The target is a protein containing an RNA polymerase sigma-70 region 4 domain. Its binding site is mostly helical and mixes charged side chains with hydrophobic patches.

Target sequence: MFEINMTINEQLRNARDLKPFIDSLEVELVQVREQFKSQPALLAPQETEILTAIREITARRQYMADLINQLPDKAQRDLLTAQYIEGIKTKNLADALCLNNRELQNIHRKAIRNLEQLKQLECS

Starting design, an 88-residue minibinder: SEEFKEAVLQLAKDFLEKLKEQYQEVLESFGASDDSEEHAFEIDAAKDDVRERVVGELREKAREMRVTPTQLLQGLLQIKEEEEAAAQ

This is the structural model for those sequences.
């Protein structure tokens, strides 16, 4: 539901934003385990909630990484992976990938378009 | 408590409303609409910068309110589901 009605761009941004969320959830898990280490009946439900959230977020990120990896064009895969999975800021992509801005824009446009087509084939 | 749950949902609502407002400001700065292909990459890049800033603000507010990452995520998912249901 959360991602069914989203554009590919929104799904990619969500995957990028979820990376630091995983780190925060892992910290929360450590804190809850320490706080309730002598009270397993209180620990179990909170631990399960946090672990479920971590697994869900990880799966959403992995789904996007797998979808990107289905693109046949290496330049398109490398661009989207750097931008949304590795989280390299958009303003730094040209230097990170050794591309000029025109090349970057053309590869990005084609990558998004192709990724949308792949997503539609999975839904049909 | 119910007051705390309502505060978390309001935090999530405020975030999503601010994001929509900031996205609209980006579109207006390019003289564009959501479906414009002109400047599409520059618009997306500007939206990326806005989203990063707004997400950072959200996480800071959540920390100040002692909202856990799990609670914040649950609130965001609930608000997004309500918005999708209302749009249908």
């Amino acid at each position: 539901m959360f991602e069914i009605n989203m554009t590919i761009n929104e799904q990619l941004r969500n995957a990028r934003d979820l990376k630091p969320f995983i780190d925060s959830l892992e910290v929360e898990l450590v804190q809850v385990r320490e706080q309730f280490k002598s009270q397993p009946a209180l620990l179990a439900p909170q631990e399960t909630e946090i672990l479920t959230a971590i697994r869900e977020i990880t799966a959403r990120r992995q789904y996007m990484a797998d979808l990107i990896n289905q693109l046949p064009d290496k330049a398109q895969r490398d661009l989207l992976t750097a931008q949304y999975i590795e989280g390299i800021k958009t303003k730094n992509l040209a230097d990170a990938l050794c591309l000029n801005n025109r090349e970057l824009q053309n590869i990005h446009r084609k990558a998004i378009r192709n990724l949308e087509q792949l997503k539609q084939l999975e839904c049909s | 408590s119910e007051e705390f749950k309502e505060a978390v949902l309001q935090l999530a609502k405020d975030f999503l409303e601010k994001l929509k407002e900031q996205y609209q400001e980006v579109l207006e700065s390019f003289g564009a609409s959501d479906d414009s292909e002109e400047h599409a990459f520059e618009i997306d890049a500007a939206k990326d910068d806005v989203r990063e800033r707004v997400v950072g603000e959200l996480r800071e507010k959540a920390r100040e309110m002692r909202v856990t990452p799990t609670q914040l995520l649950q609130g965001l998912l609930q608000i997004k589901e309500e918005e999708e249901a209302a749009a249908q």

All complexes here are modeled, so both structures and binding outcomes are predictions rather than measurements. Each candidate is built from and compared with the baseline, the best design so far. Mutations always refer to the binder.

## Candidate 1

R59I+Q74H changes two peripheral residues: R59 grazes target P20 and S24, and Q74 grazes target E49. The pair is predicted to weaken binding. I59 stays near only S24, while H74 rests against E49. These small changes do not explain the loss.

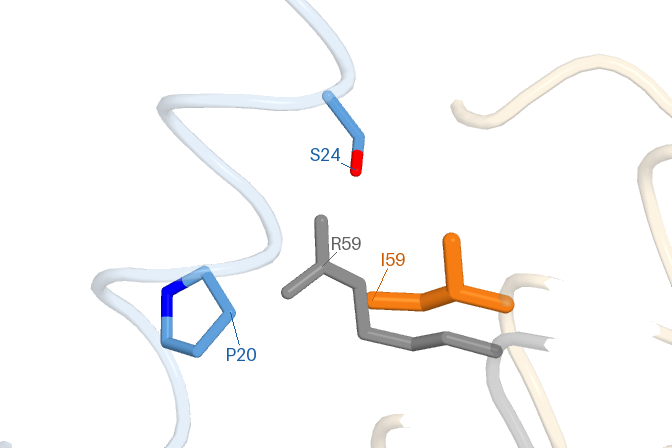
R59I beside target P20 and S24, with the old side chain gray, the new one orange and target residues blue. Each close-up shows one of several predicted models, with close polar atoms joined by dashes; some don't hold up in repeat predictions, and the text doesn't count them.

## Candidate 2

In E42D+K47G+L76G, E42 brushes target Q105, K47 lies against target R13, and L76 against target F21. In silico, the set should lower affinity. D42 still brushes Q105, but both glycines lose contact and the binder shifts. Lost packing and more flexible helices are plausible causes.

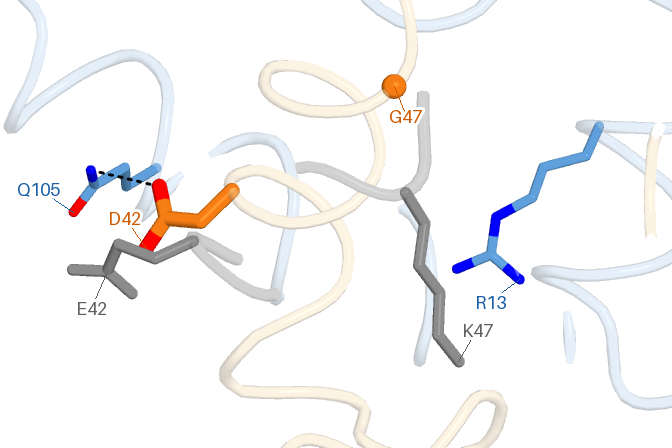
E42D+K47G with target R13 and Q105.

## Candidate 3

F41H+T68Y replaces F41, nestled among target T90, L104, Q105 and H108, and T68, hydrogen-bonded to target E28. This candidate is predicted to bind far more weakly than the baseline. H41 retains only Q105, and Y68 touches E28 without the bond. Poorer hydrophobic packing at 41 may contribute, though neither mutation is isolated.

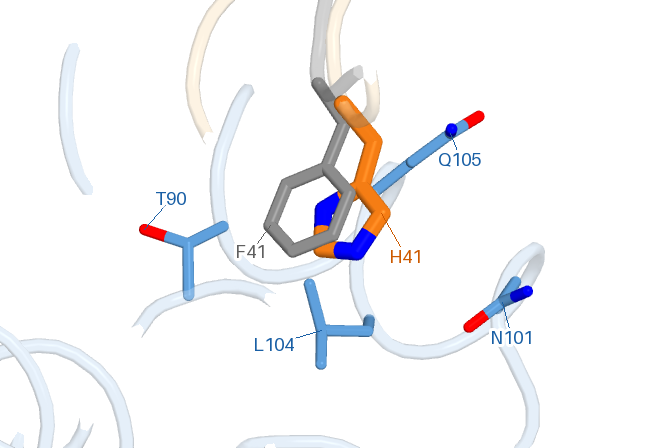
F41H with target T90, L104 and Q105, the old binder overlaid on the new pose.

## Candidate 4

D44S removes a salt bridge to target R13. Its predicted effect on binding is about null. S44 hydrogen-bonds to target R13, Q83 and T90, which probably compensates for the lost charge pair. The baseline stays.

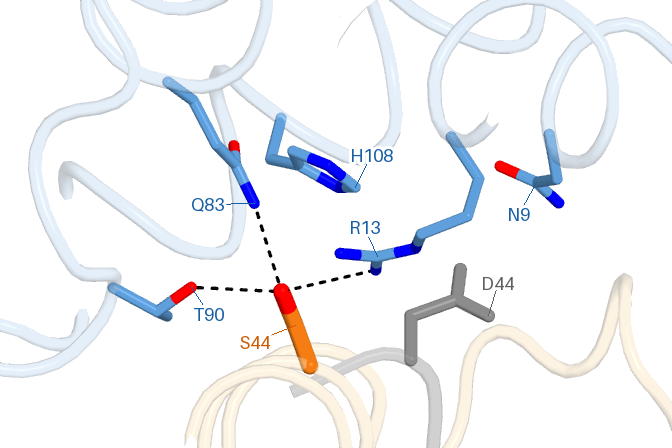
D44S among target R13, Q83 and T90.

## Candidate 5

Y23D+A45K+E84I alters A45, which sits against target T90, and two loosely engaged residues: Y23 near target R13, and E84 near target M1, F2 and N5. Modeled binding holds, and the baseline is kept. D23 has no stable partner, K45 keeps T90, and I84 settles against M1 and F2, so apparently little of value is traded.

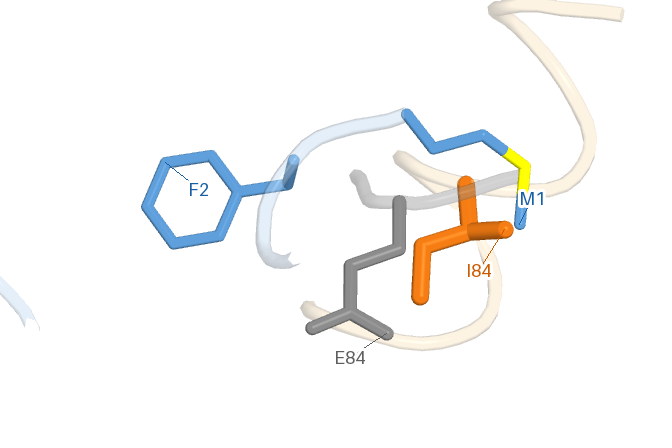
E84I with target M1 and F2, the old binder overlaid on the new pose.

## Candidate 6

R51A removes an arginine that lies against target D17 and forms a salt bridge with it. The prediction is a large improvement, and this becomes the baseline.

A51 hardly reaches D17, but the binder's first helix now engages: F15 meets target F21, while Y23 leans on target R13 and hydrogen-bonds to D17. Binder T68 loses its bond to target E28. The arginine seems to have obstructed a better set of contacts, so even a salt bridge can carry a net cost.

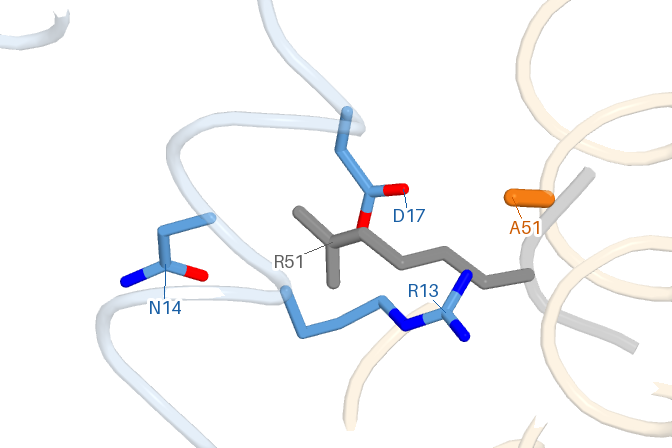
R51A with target R13, N14 and D17.

## Candidate 7

Y23F deletes the hydroxyl from a tyrosine that touches target R13 and D17 and hydrogen-bonds to the latter. It greatly weakens predicted binding. F23 makes no lasting contact, the binder moves, and its F15 leaves target F21. The hydroxyl likely anchors the first helix. That bond is absent from the starting design, which may explain why candidate 5 tolerates Y23D.

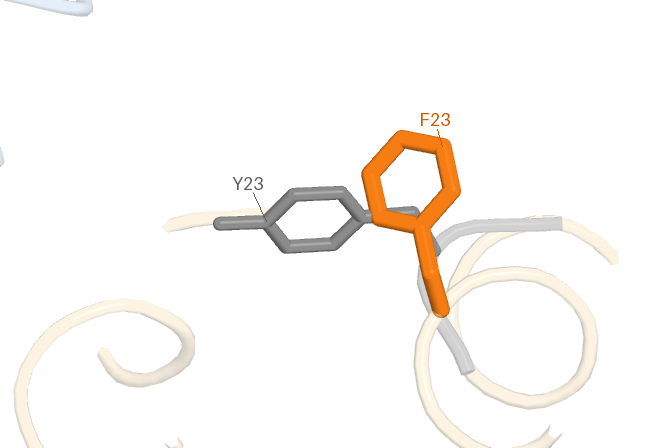
Y23F, the old binder overlaid on the new pose, with no target residue near enough to draw.

## Candidate 8

Y23F+L72P removes the same bond to target D17 and also replaces a leucine resting on target F21. In silico, affinity should fall. In a shifted pose, F23 touches only target R13 and P72 meets target E28. The missing hydroxyl and a proline within the third helix are both suspects. The contacts do not explain why the loss is smaller than with Y23F alone.

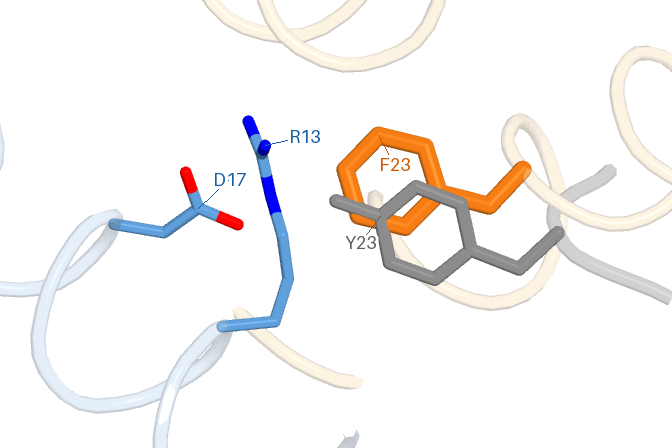
Y23F with target R13 and D17.

## Candidate 9

A51K+L72W enlarges A51, just within reach of target D17, and L72, against target F21. This candidate is expected to bind more weakly than the baseline. K51 restores the salt bridge and W72 stays on F21, but binder F15 loses its hold on that ring. This echoes R51 and suggests that a long cation here hinders the first helix, although the tryptophan could also displace F15.

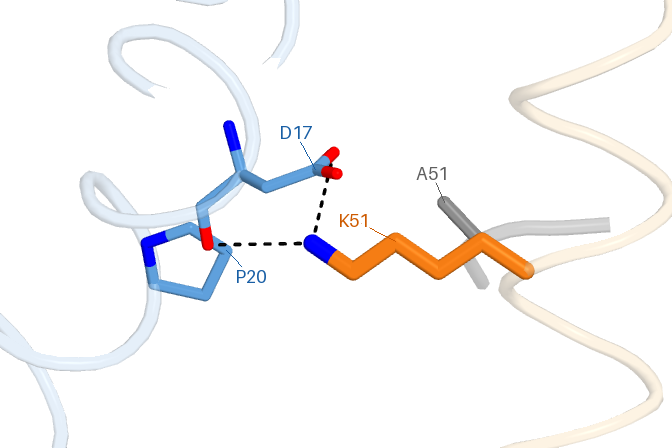
A51K with target D17 and P20.

## Candidate 10

In F41L+V55M, F41 contacts target T90, L93, L104, Q105 and H108, while V55 only skims target P20. The computed effect is favorable, and both mutations join the baseline.

L41 keeps all those partners except L93, so this patch does not appear to require an aromatic ring. M55 extends onto target D17 and P20. Its longer side chain may fill space that valine leaves open, but the two contributions cannot be separated.

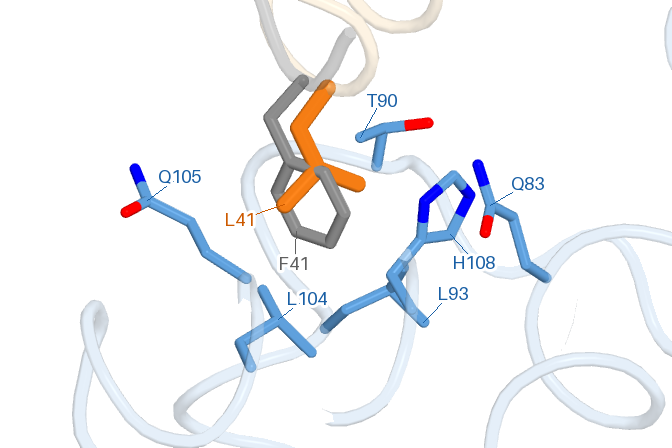
F41L among target T90, L93, L104, Q105 and H108.

## Candidate 11

D34K+Q74H+E84M changes three polar residues. D34 has a backbone hydrogen bond with target N9 and lies near the like-charged target E10, Q74 grazes target E49, and E84 pairs with target R60 while close to target E3. Predicted binding holds, leaving the baseline in place. K34 disengages, H74 meets E49, and M84 meets target F2. New packing and reduced repulsion may offset the lost bonds.

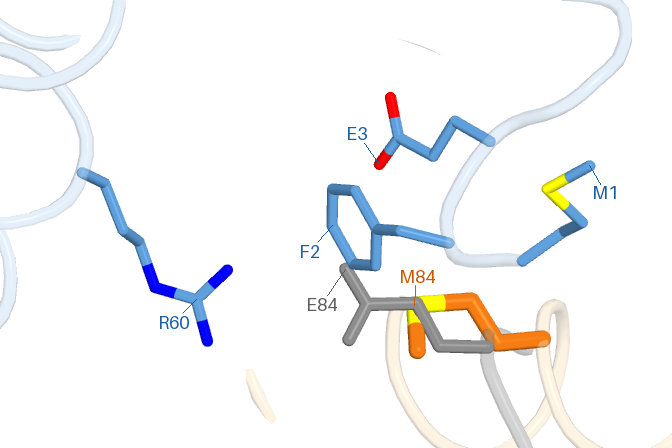
E84M with target M1, F2, E3 and R60.

## Candidate 12

In D44S+A51L+L73A, D44 forms a salt bridge with target R13 and contacts target Q83, Y84 and T90. A51 scarcely meets target D17, and L73 rests on target A53 and I57. The model indicates an improvement, and all three are carried forward.

S44 hydrogen-bonds to R13, Q83 and T90, L51 spans target R16, D17 and P20, and A73 meets target L25. Binder L19 also reaches D17, and binder M55 reaches target F21. Since D44S alone is neutral on the starting design, uncharged packing at 51 is a plausible source of the gain, though it is not isolated.

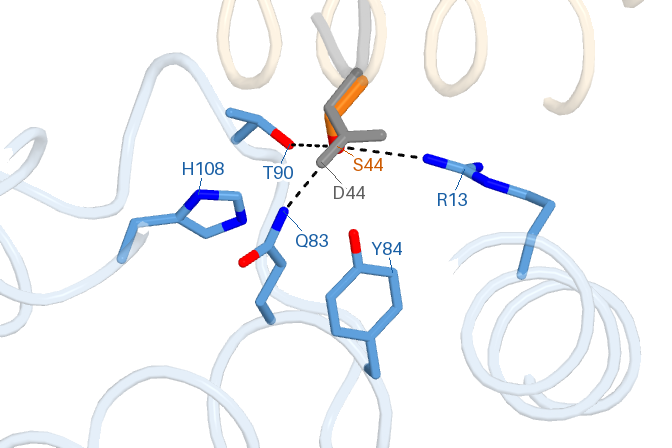
D44S among target R13, Q83, Y84 and T90.

## Candidate 13

E84M replaces a glutamate that touches target F2 and pairs with target R60. It leaves predicted binding essentially unchanged and is not kept. M84 retains F2, while binder E81 takes over the salt bridge, probably covering the loss.

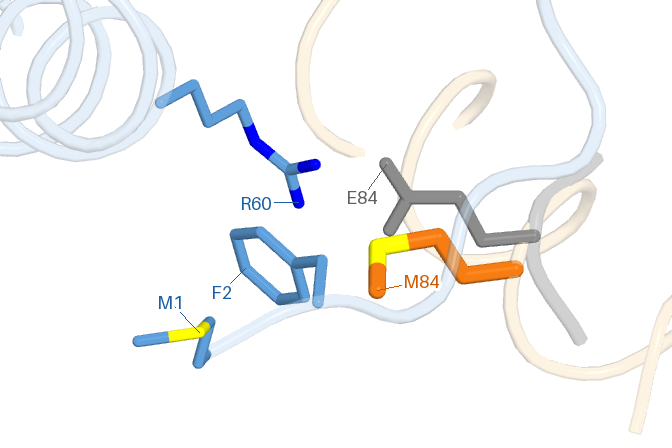
E84M with target M1, F2 and R60.

## Candidate 14

K47Y+P69H changes K47, against target R13, and P69, tucked among target S24, L25 and E28. In silico, affinity should drop sharply. Y47 keeps R13, but H69 meets target Q46 instead, the binder is displaced, and its S44 loses hydrogen bonds to R13. Histidine may fit poorly where the compact proline sits, though Y47 could share the blame.

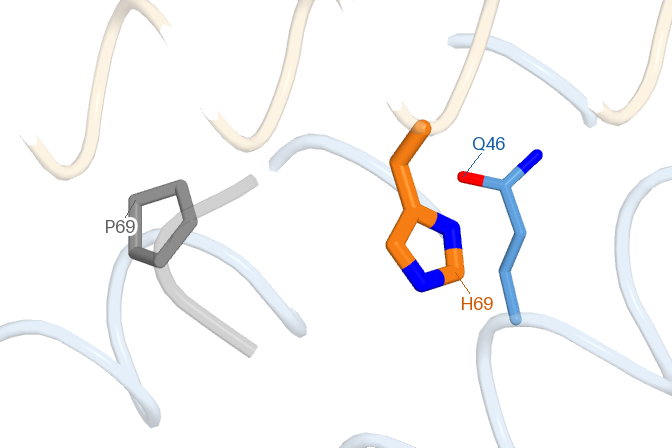
P69H with target Q46, the old binder overlaid on the new pose.

## Candidate 15

D34E+E37D swaps two acidic loop residues: D34 contacts target N9 and E10, while E37 touches target R109 and pairs with target R113. This candidate is predicted to bind about as strongly as the baseline, which stays. E34 keeps the same partners, and D37 loses R109 but retains the salt bridge. Side-chain length seems to matter little here.

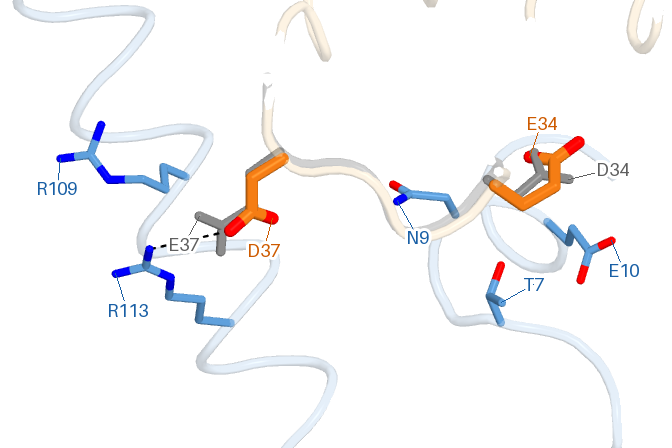
D34E+E37D with target N9, E10, R109 and R113.

## Candidate 16

In M55N+T70D+K80H, M55 covers target P20 and F21, T70 hydrogen-bonds to target E28 and touches target E49, and K80 lies against target R60. The computed effect is strongly unfavorable. N55 keeps only P20, D70 and H80 disengage, and the binder changes position. An aspartate near two glutamates may be repelled, and asparagine offers less hydrophobic surface, but no single cause is isolated.

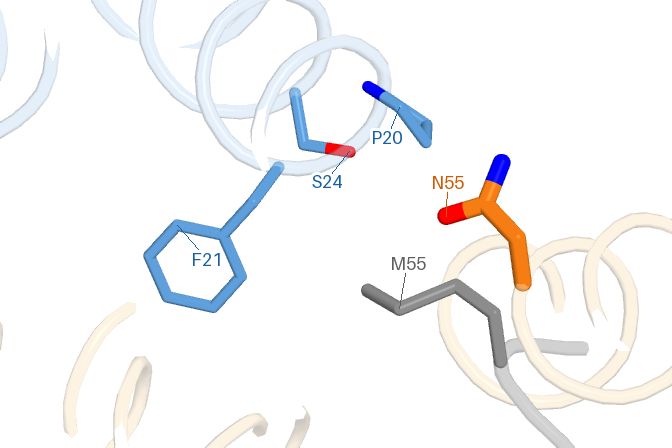
M55N with target P20, F21 and S24.

## Candidate 17

A40R lengthens a residue in faint contact with target H108. Modeled binding holds, and the mutation is not kept. R40 lies along target H108 and I112, but lost contacts elsewhere, including binder E37 against target R109, may cancel any gain.

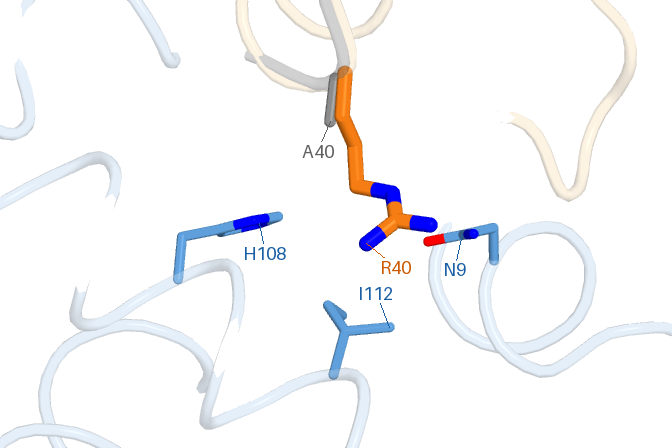
A40R with target N9, H108 and I112.

## Candidate 18

In E37K+R59P+L76H, E37 touches target R109 and pairs with target R113, R59 hydrogen-bonds to target S24 and the backbone of target P20, and L76 rests on target F21. The prediction is impaired binding. K37 and P59 have no lasting partners, and although H76 stays on F21, binder L72 leaves it. Charge reversal beside two arginines, a proline within a helix and a more polar neighbor for F21 could each contribute.

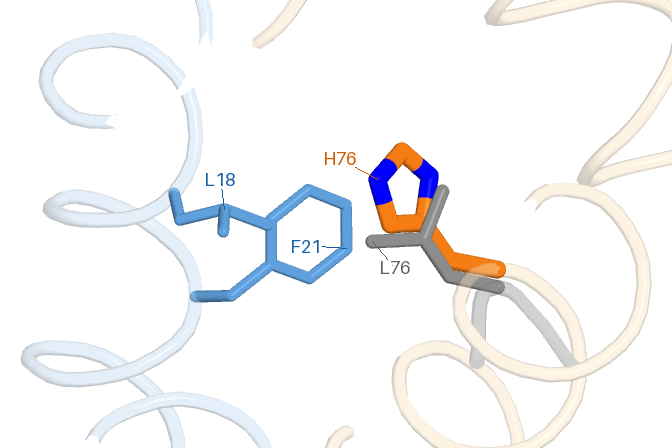
L76H with target L18 and F21.

## Final design and target preferences

Candidate 12 ranks best overall and is predicted to bind far more strongly than the start, with a confidently modeled interface. It differs from the start by F41L+D44S+R51L+V55M+L73A.

Final sequence: SEEFKEAVLQLAKDFLEKLKEQYQEVLESFGASDDSEEHALEISAAKDDVLERVMGELREKAREMRVTPTQLAQGLLQIKEEEEAAAQ

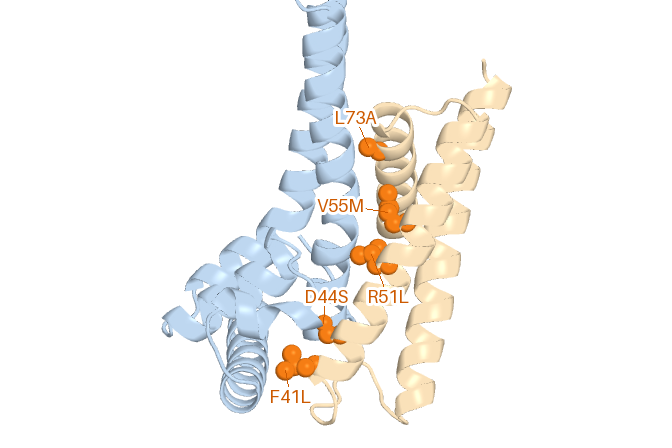
The whole final complex, with the target pale blue, the binder pale orange and side chains that differ from the start as orange spheres.

The clearest predicted preferences lie around target D17: an uncharged alanine or leucine at binder position 51, and a tyrosine at 23 to supply the hydrogen bond. Next to this, the models favor hydrophobic cover for target F21, provided by binder F15, M55, L58, L72 and L76.

Along the second helix, they favor leucine or phenylalanine at 41 and serine or aspartate at 44. Binder D48 pairs with target R13 and R16, and binder E52 with target K89, though neither position is varied. On the third helix, a compact P69 and a hydrogen-bonding T70 appear to suit the surface around target E28. Positions 34, 40 and 84 seem tolerant.

The predictions argue against a long cation at 51 and against losing the Y23 hydroxyl. Less certainly, since the evidence comes from combined mutations, they disfavor new glycines or prolines within the contacting helices, histidine at 41 or 69, and like charges facing target E28 or R113.